# Shaping an antibody against prolyl aminopeptidase

An aspartate sits in a loop of the target, prolyl aminopeptidase from Actinomycetes, where it meets the heavy chain of an antibody Fv.

Target sequence: MQTDSGWVDVPHARIYWEATGNPDGFPVLYLHGGPGSSLGQGGYRKRHDPRRFLTVGLDQRGCGRSTPAAYEDLDHLHDNTTQTLVQDIEAVRKHLGIEQCIVTGAS

Starting antibody: VH: EVQLQQSGTVLARPGTSVKMSCKASGYKYTNNRIHWVKQRPGQGLEWIGSININNGRANYKQKFKGKAKLTAVTSASTAYMEVNSLTNEDSAVYYCTRLDVEELKAYWGQGTLVTVSA VL: DIQMTQTTSSLSASLGDRVTIGCRASQDIDDYLNWYQQKPDGAVRLLIYYADSLGSGVPSRFSGSGSGTHFSLTISNLEQEDIGTYFCHQLYDYSRTFGSGTKLEIK

Predicted complex (target, then binder):
């Protein structure tokens, strides 16, 4: 199973992403649940067949391996809005060269 | 329908570089990844790397890091490969290929022959 | 790198025969293995996707089997058009190794 990971620079943060599965497969972008959550141990990867899909996860702003952690930059806590999340998602999507994808989540 | 058209035969001197192209036409899917494969005369196939034409992001087999450079021009649906510091070992046919996972079909270019001689 | 071994380098068989071409991986690659056919003119096509799924437009006389470290391609009822070289290709990691190939001749 092939994996890749990295960070994307956005205003006031670096957003961690990881991609697992088939690089030639259809992209699926996974969004973890709300504040205090993260991609965790990667259980979300099992939701889609890695032979057919490229499963991409990101740690949302202030979470997981994205920097800064919420406690490290109190001046920008209000940046954790739905609009900012959409912009961060778009940044990751563009970084990975994804034109269309399935978006899924743990809400 | 889907076609991968590769650039023509190259005769090159040792120590120089060559840049070849692979133009995709006839179909556009969300995943535009092009793979490159080397085949020396009378030998098997060897994967070099791949590139996503949409963002220019490439992955390489370790052996080819620093030896091959993959680039792309998204608006032209064209991938490029440059092989530097040419030696006789680089004389080969180079293929580009795309795998359509939904269709279960591979598309291969016709190959670019590179001959390196003094 | 993951080594992919095709111990038979060439094979001669008669029209109508059933032949089996083997491929062995140096480590467990699950079923992440494709089979390709290269015709004498150099043209390459996908025969088998992920060990046992038949590629689009490929005749049903081709079949694949195996998982882990041992894989085989079977061609039943050989036809003249089956002349060529057959390669296994592992998709498990980024070494993405091809087998050395098995050349099939019909006489």

None of these antibodies has been made or assayed; all structures and outcomes are computed. Each trial is compared with the reference, the best design so far. Numbering is sequential along each chain, and residues without a chain label belong to the target.

## Heavy-chain V101->E, light-chain D31->E

The valine rests against D24, G25 and R52, and the aspartate forms a salt bridge with R51. Do these mutations affect binding at all?

Yes, they are predicted to weaken it greatly, leaving no reliable pose. A glutamate near D24 may be repelled.

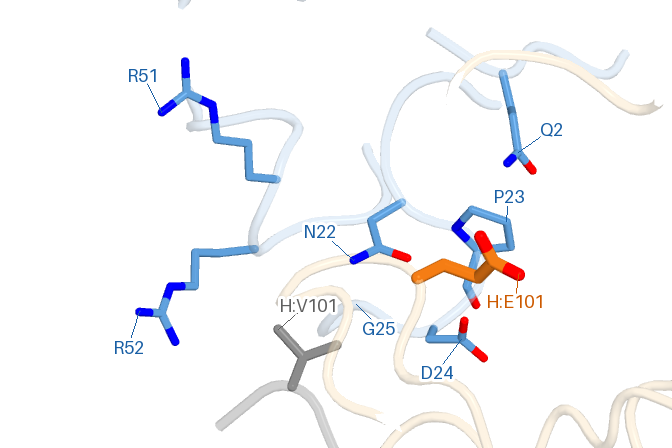
Heavy-chain V101->E is overlaid on the earlier pose, old side chain gray and new orange, with target residues including D24, G25 and R52 in blue. Only one of the repeated predictions is pictured each time, with dashes for its possible hydrogen bonds; the discussion ignores those that don't recur across predictions.

## Heavy-chain R33->Y, light-chain Y50->S

The arginine touches P23, and the tyrosine lies against R51. Is replacing them likely to harm binding?

Yes, severe harm is predicted, with no dependable placement. Serine probably cannot support R51 as a ring does.

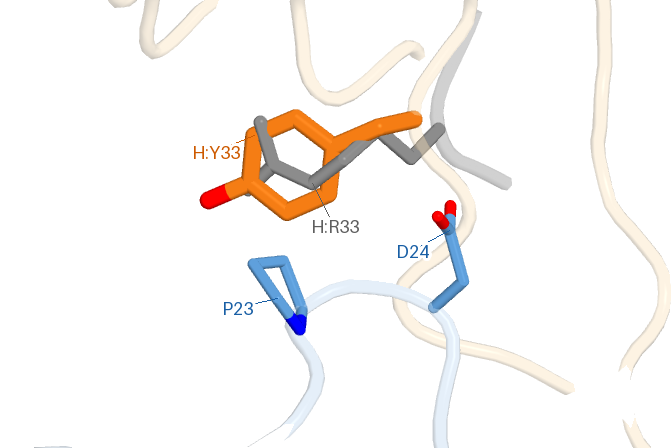
Heavy-chain R33->Y appears with P23 and D24.

## Heavy-chain R57->S, light-chain D31->Q

The arginine pairs with D4 and touches W17, while the aspartate pairs with R51. Do neutral replacements favour or disfavour binding?

They disfavour it in the model, and the pose becomes uncertain, plausibly because neither can form a salt bridge.

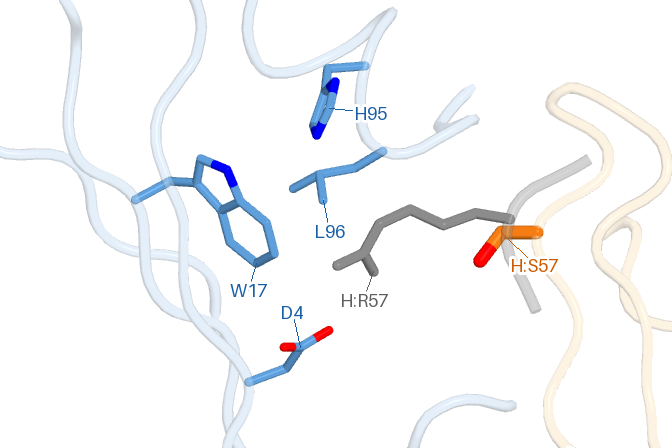
Heavy-chain R57->S appears with D4, W17, H95 and L96.

## Light-chain D31->T and Y50->E

Both original residues contact R51. Does this variant hold the target more tightly?

Seemingly not; its predicted grip loosens sharply, with no trustworthy pose. The new acid apparently cannot replace the original acid and ring together.

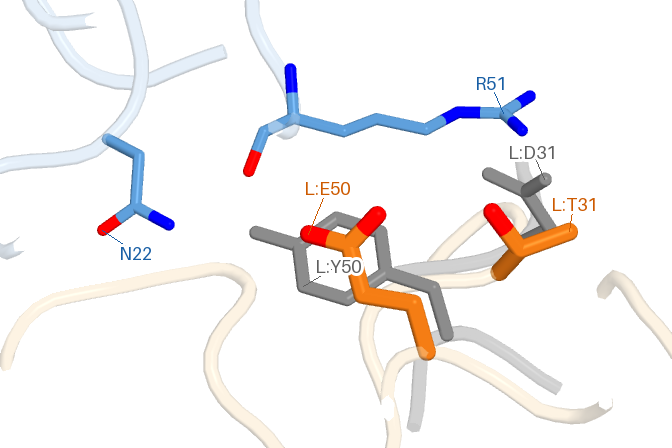
Light-chain D31->T and Y50->E appear with N22 and R51.

## Heavy-chain L99->S, light-chain L91->F

The heavy-chain leucine grazes D24, and the light-chain leucine's backbone hydrogen-bonds to Q2. Does changing them make any difference?

Yes, computed binding is much weaker, and no clear pose emerges. These contacts offer little explanation, though the leucines may support their loops.

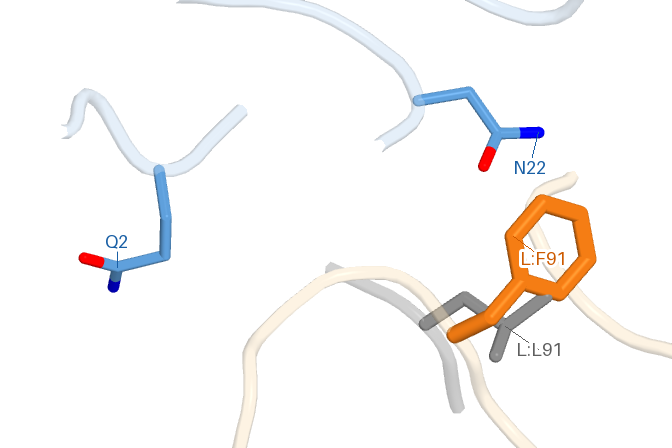
Light-chain L91->F appears with Q2 and N22.

## Heavy-chain N55->D and L104->A

The asparagine hydrogen-bonds to the H95 and L96 backbone and touches G97; the leucine has no lasting contact. Are these mutations likely to hurt?

Yes, badly, in a prediction that leaves the pose unresolved. Aspartate lacks the amide donor that backbone carbonyls may need here.

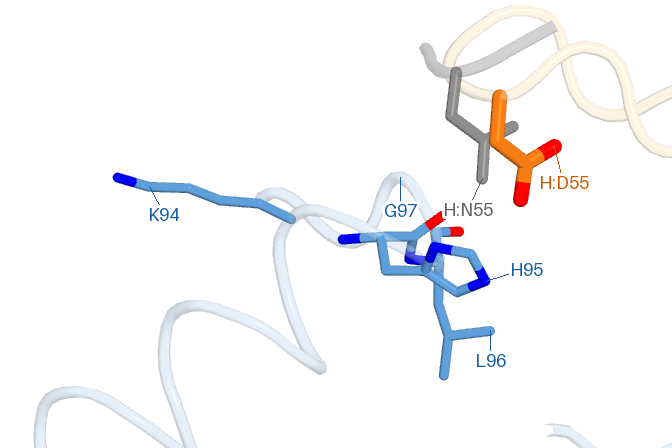
Heavy-chain N55->D appears with K94 through G97.

## Heavy-chain E102->L, light-chain Y32->W

The glutamate only brushes F26, and the tyrosine rests on M1. Do the replacements work for or against binding?

They favour it in the model, and this variant becomes the reference. Leucine settles against F26, while tryptophan spans M1, N22, P50 and R51. Light-chain Y50 gains a hydrogen bond to N22, and light-chain R96 a salt bridge with D24. Better nonpolar packing at either position could explain the gain.

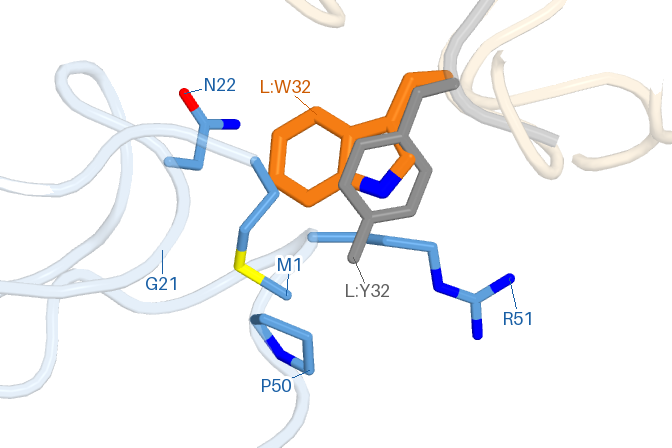
Light-chain Y32->W appears with M1, N22, P50 and R51.

## Heavy-chain N52->Q and R57->Q

The asparagine hydrogen-bonds to the L96 backbone, and the arginine pairs with D4. Do glutamines give a tighter hold?

Seemingly not; the modelled grip loosens. Both interactions disappear and heavy-chain Q52 merely skims G97, although light-chain Y50 gains a bond to the R51 backbone. The longer amide may fit poorly, or the lost charge may matter.

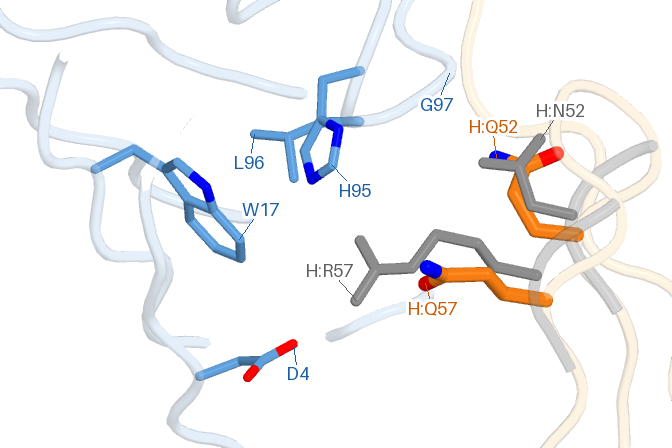
Heavy-chain N52->Q and R57->Q appear with D4, L96 and G97.

## Heavy-chain L104->Q, light-chain W32->I

The leucine now lies against R52, and the tryptophan covers M1, N22, P50 and R51. Does binding change?

Yes, it is predicted to weaken. Glutamine hardly reaches R52, isoleucine keeps only R51, and light-chain Y92 loses its backbone bond to M1. Reduced packing is the likely cost.

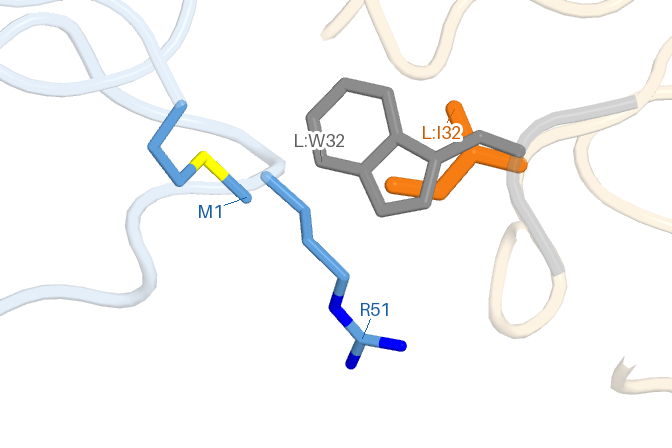
Light-chain W32->I appears with M1 and R51, the old binder overlaid on the new pose.

## Heavy-chain L104->P, light-chain L91->F

The heavy-chain leucine contacts R52, while the light-chain leucine grazes M1 and Q2. Is this pair likely to be harmful?

Yes, it is predicted to be very harmful, with no credible pose. Proline may distort its loop, or phenylalanine may crowd its neighbours.

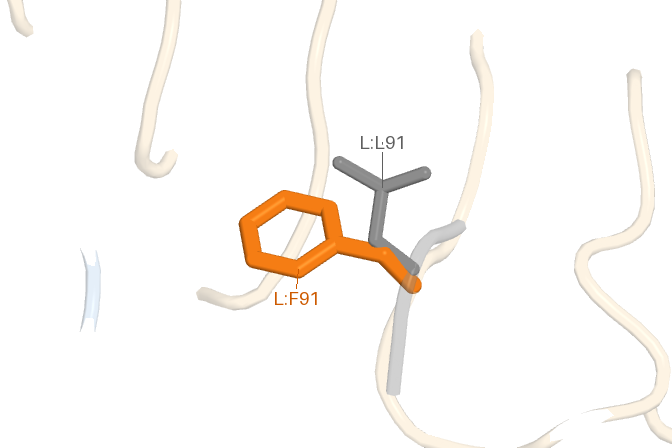
Light-chain L91->F is overlaid on the earlier pose, with no target residue close enough to draw.

## Heavy-chain N55->Q and V101->E

The asparagine engages H95 through G97, and the valine meets D24, G25 and R52. Is binding favoured or disfavoured?

It is strongly disfavoured in the model, and placement is uncertain. The longer amide may miss its backbone partners, and D24 may again repel glutamate.

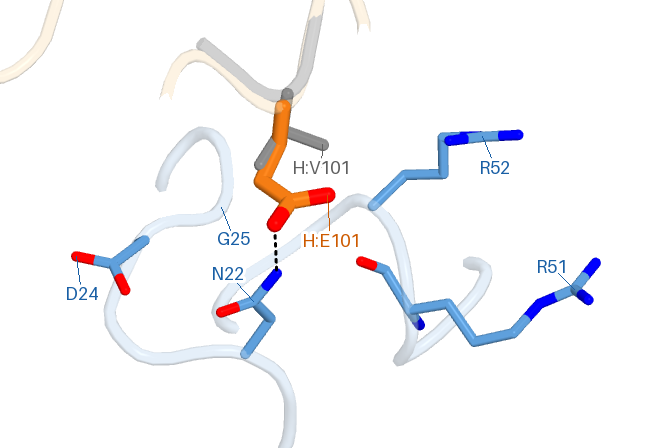
Heavy-chain V101->E appears with D24, G25 and R52.

## Light-chain D93->N and S95->P

The aspartate brushes Q2, and the serine makes no persistent contact. Does this variant hold on more firmly?

Seemingly yes, by prediction, and it becomes the reference. Asparagine only grazes M1 and Q2, and proline has no lasting contact. Elsewhere, light-chain Y92 and Y94 settle against M1 and P23 respectively, light-chain Y50 bonds to the R51 backbone, and light-chain Y49 loses its bonds to N22 and R51. The benefit may be indirect, through loop shape.

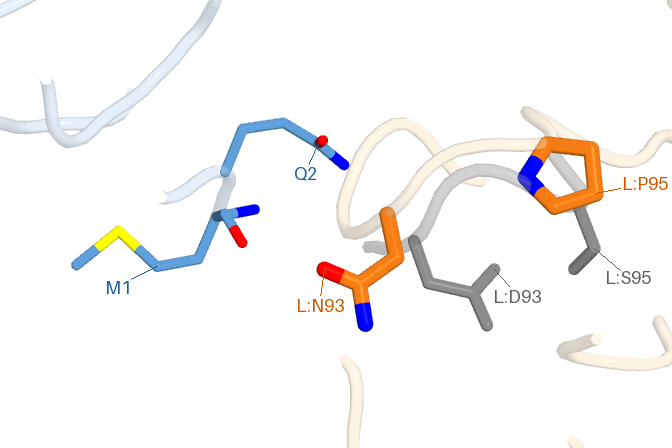
Light-chain D93->N and S95->P appear with M1 and Q2.

## Heavy-chain L102->E, light-chain W32->Y

The leucine rests on F26, and the tryptophan covers M1, G21, N22, P50 and R51. Does restoring the starting residues do anything?

Yes, it greatly weakens predicted binding. Glutamate scarcely meets F26, tyrosine retains only M1 and R51, and light-chain R96 loses a hydrogen bond to N22. New contacts elsewhere, with E99 and Q2, apparently cannot offset the lost packing.

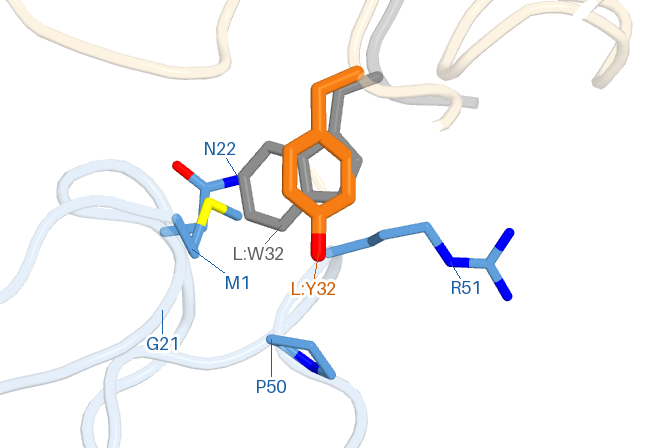
Light-chain W32->Y appears with M1, G21, N22, P50 and R51.

## Light-chain S53->E and N93->Y

The serine has no regular target partner, and the asparagine skims M1 and Q2. Is binding likely to suffer?

No, the predicted effect is about neutral, so the reference stays. Glutamate forms salt bridges with R51 and R52, tyrosine brushes Q2, and light-chain Y49 regains its bond to the R51 backbone. The bridges may only repay the cost of shedding water.

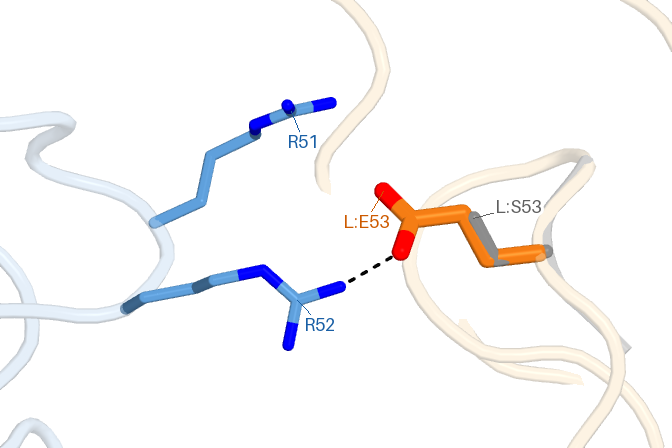
Light-chain S53->E appears with R51 and R52.

## Heavy-chain L102->E, light-chain W32->F

The leucine contacts F26, and the tryptophan spans M1, G21, N22, P50 and R51. Does this combination help or hinder binding?

It hinders computed binding severely. Glutamate only grazes F26 and phenylalanine keeps just P50 and R51, though heavy-chain N54 picks up E99. Like tyrosine, phenylalanine seems too small for the whole patch.

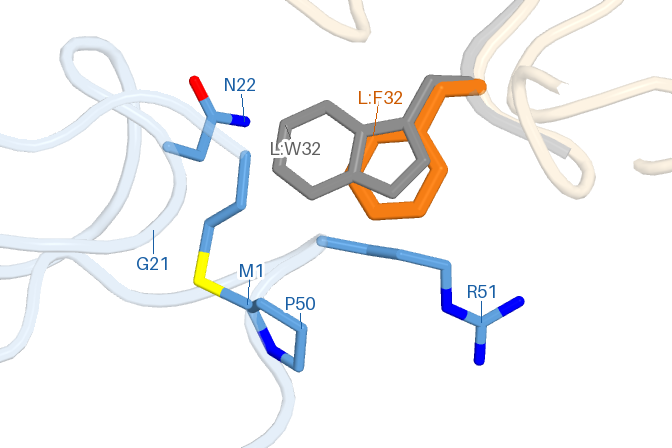
Light-chain W32->F appears with M1, G21, N22, P50 and R51.

## Light-chain W32->Y and Y92->K

The tryptophan covers that same patch, while the tyrosine rests on M1 and bonds to it backbone to backbone. Is the variant's hold tighter?

Seemingly not; its predicted grip is far looser. The new tyrosine keeps only R51, the lysine's backbone bonds to Q2, and light-chain R96 loses its bond to N22. Uncovering M1 probably contributes.

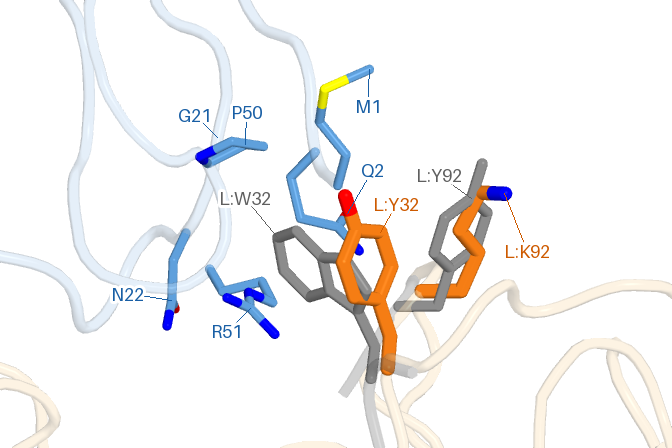
Light-chain W32->Y and Y92->K appear with M1, Q2, N22 and R51.

## Heavy-chain V101->P, light-chain R96->Y

The valine touches D24, G25 and R52; the arginine hydrogen-bonds to N22 and pairs with D24. Do these mutations alter binding?

Yes, they are predicted to strengthen it, and both join the reference. Proline keeps D24 and R52, while tyrosine only skims N22 through D24. The heavy-chain L102 backbone gains a hydrogen bond to R52, and heavy-chain N31 loses its bond to the D24 backbone. Proline may stiffen the loop usefully, but its effect is not isolated.

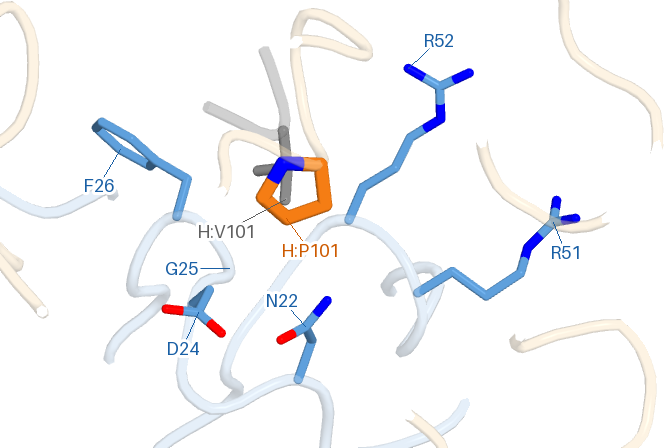
Heavy-chain V101->P appears with D24, G25 and R52.

## Heavy-chain L102->V, light-chain N93->W

The leucine now nestles against F26, R52 and F53, its backbone bonded to R52; the asparagine grazes M1. Are the replacements likely to do harm?

Yes, a large loss is predicted. Tryptophan gains packing against M1 and Q2, but valine hardly reaches R52 and loses both phenylalanines, suggesting it is too short.

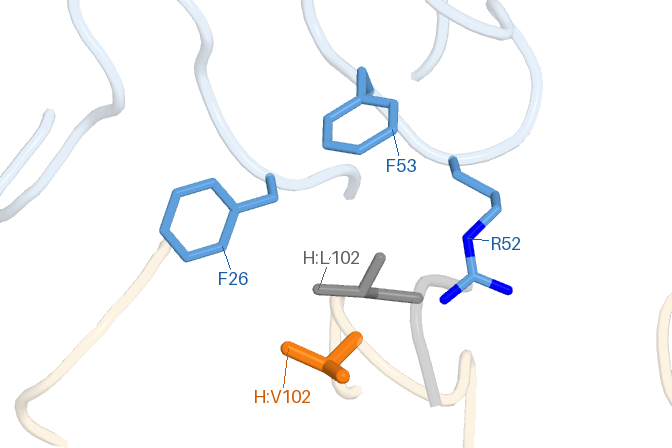
Heavy-chain L102->V appears with F26, R52 and F53.

## Which design comes out best?

The best carries heavy-chain V101->P and E102->L with light-chain Y32->W, D93->N, S95->P and R96->Y. It is predicted to bind far better than the start.

Final antibody: VH: EVQLQQSGTVLARPGTSVKMSCKASGYKYTNNRIHWVKQRPGQGLEWIGSININNGRANYKQKFKGKAKLTAVTSASTAYMEVNSLTNEDSAVYYCTRLDPLELKAYWGQGTLVTVSA VL: DIQMTQTTSSLSASLGDRVTIGCRASQDIDDWLNWYQQKPDGAVRLLIYYADSLGSGVPSRFSGSGSGTHFSLTISNLEQEDIGTYFCHQLYNYPYTFGSGTKLEIK

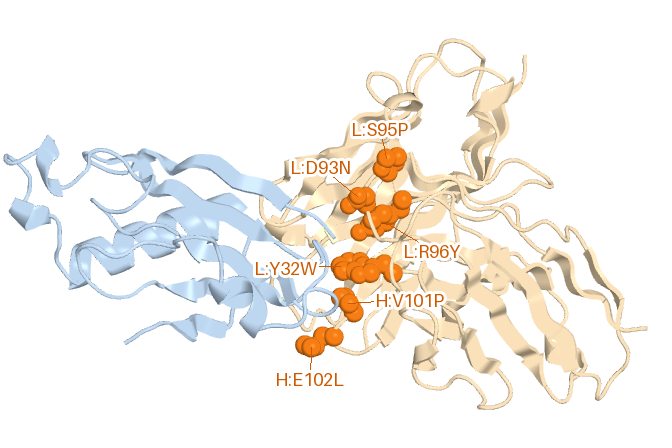
The final complex shows the target pale blue, the binder pale orange, and side chains changed from the start as orange spheres.

## What does this target want?

Mutations come in pairs throughout, so single-position preferences are inferences. The predictions favour broad nonpolar contact: tryptophan at light-chain 32 across M1, N22, P50 and R51, and leucine at heavy-chain 102 against F26, R52 and F53.

They also favour keeping an aspartate at light-chain 31 and a tyrosine at light-chain 50 beside R51, with light-chain Y92 on M1. Short amides at heavy-chain 52, 54 and 55 bond to the backbone from H95 to G97, and heavy-chain R57 ends up on H95. Heavy-chain H35, never varied, hydrogen-bonds to D24. Prolines at heavy-chain 101 and light-chain 95 accompany gains, perhaps by shaping loops.

The predictions argue against acids at heavy-chain 101 or 102 and against smaller side chains at light-chain 32 or heavy-chain 102. Added salt bridges do not guarantee a predicted gain.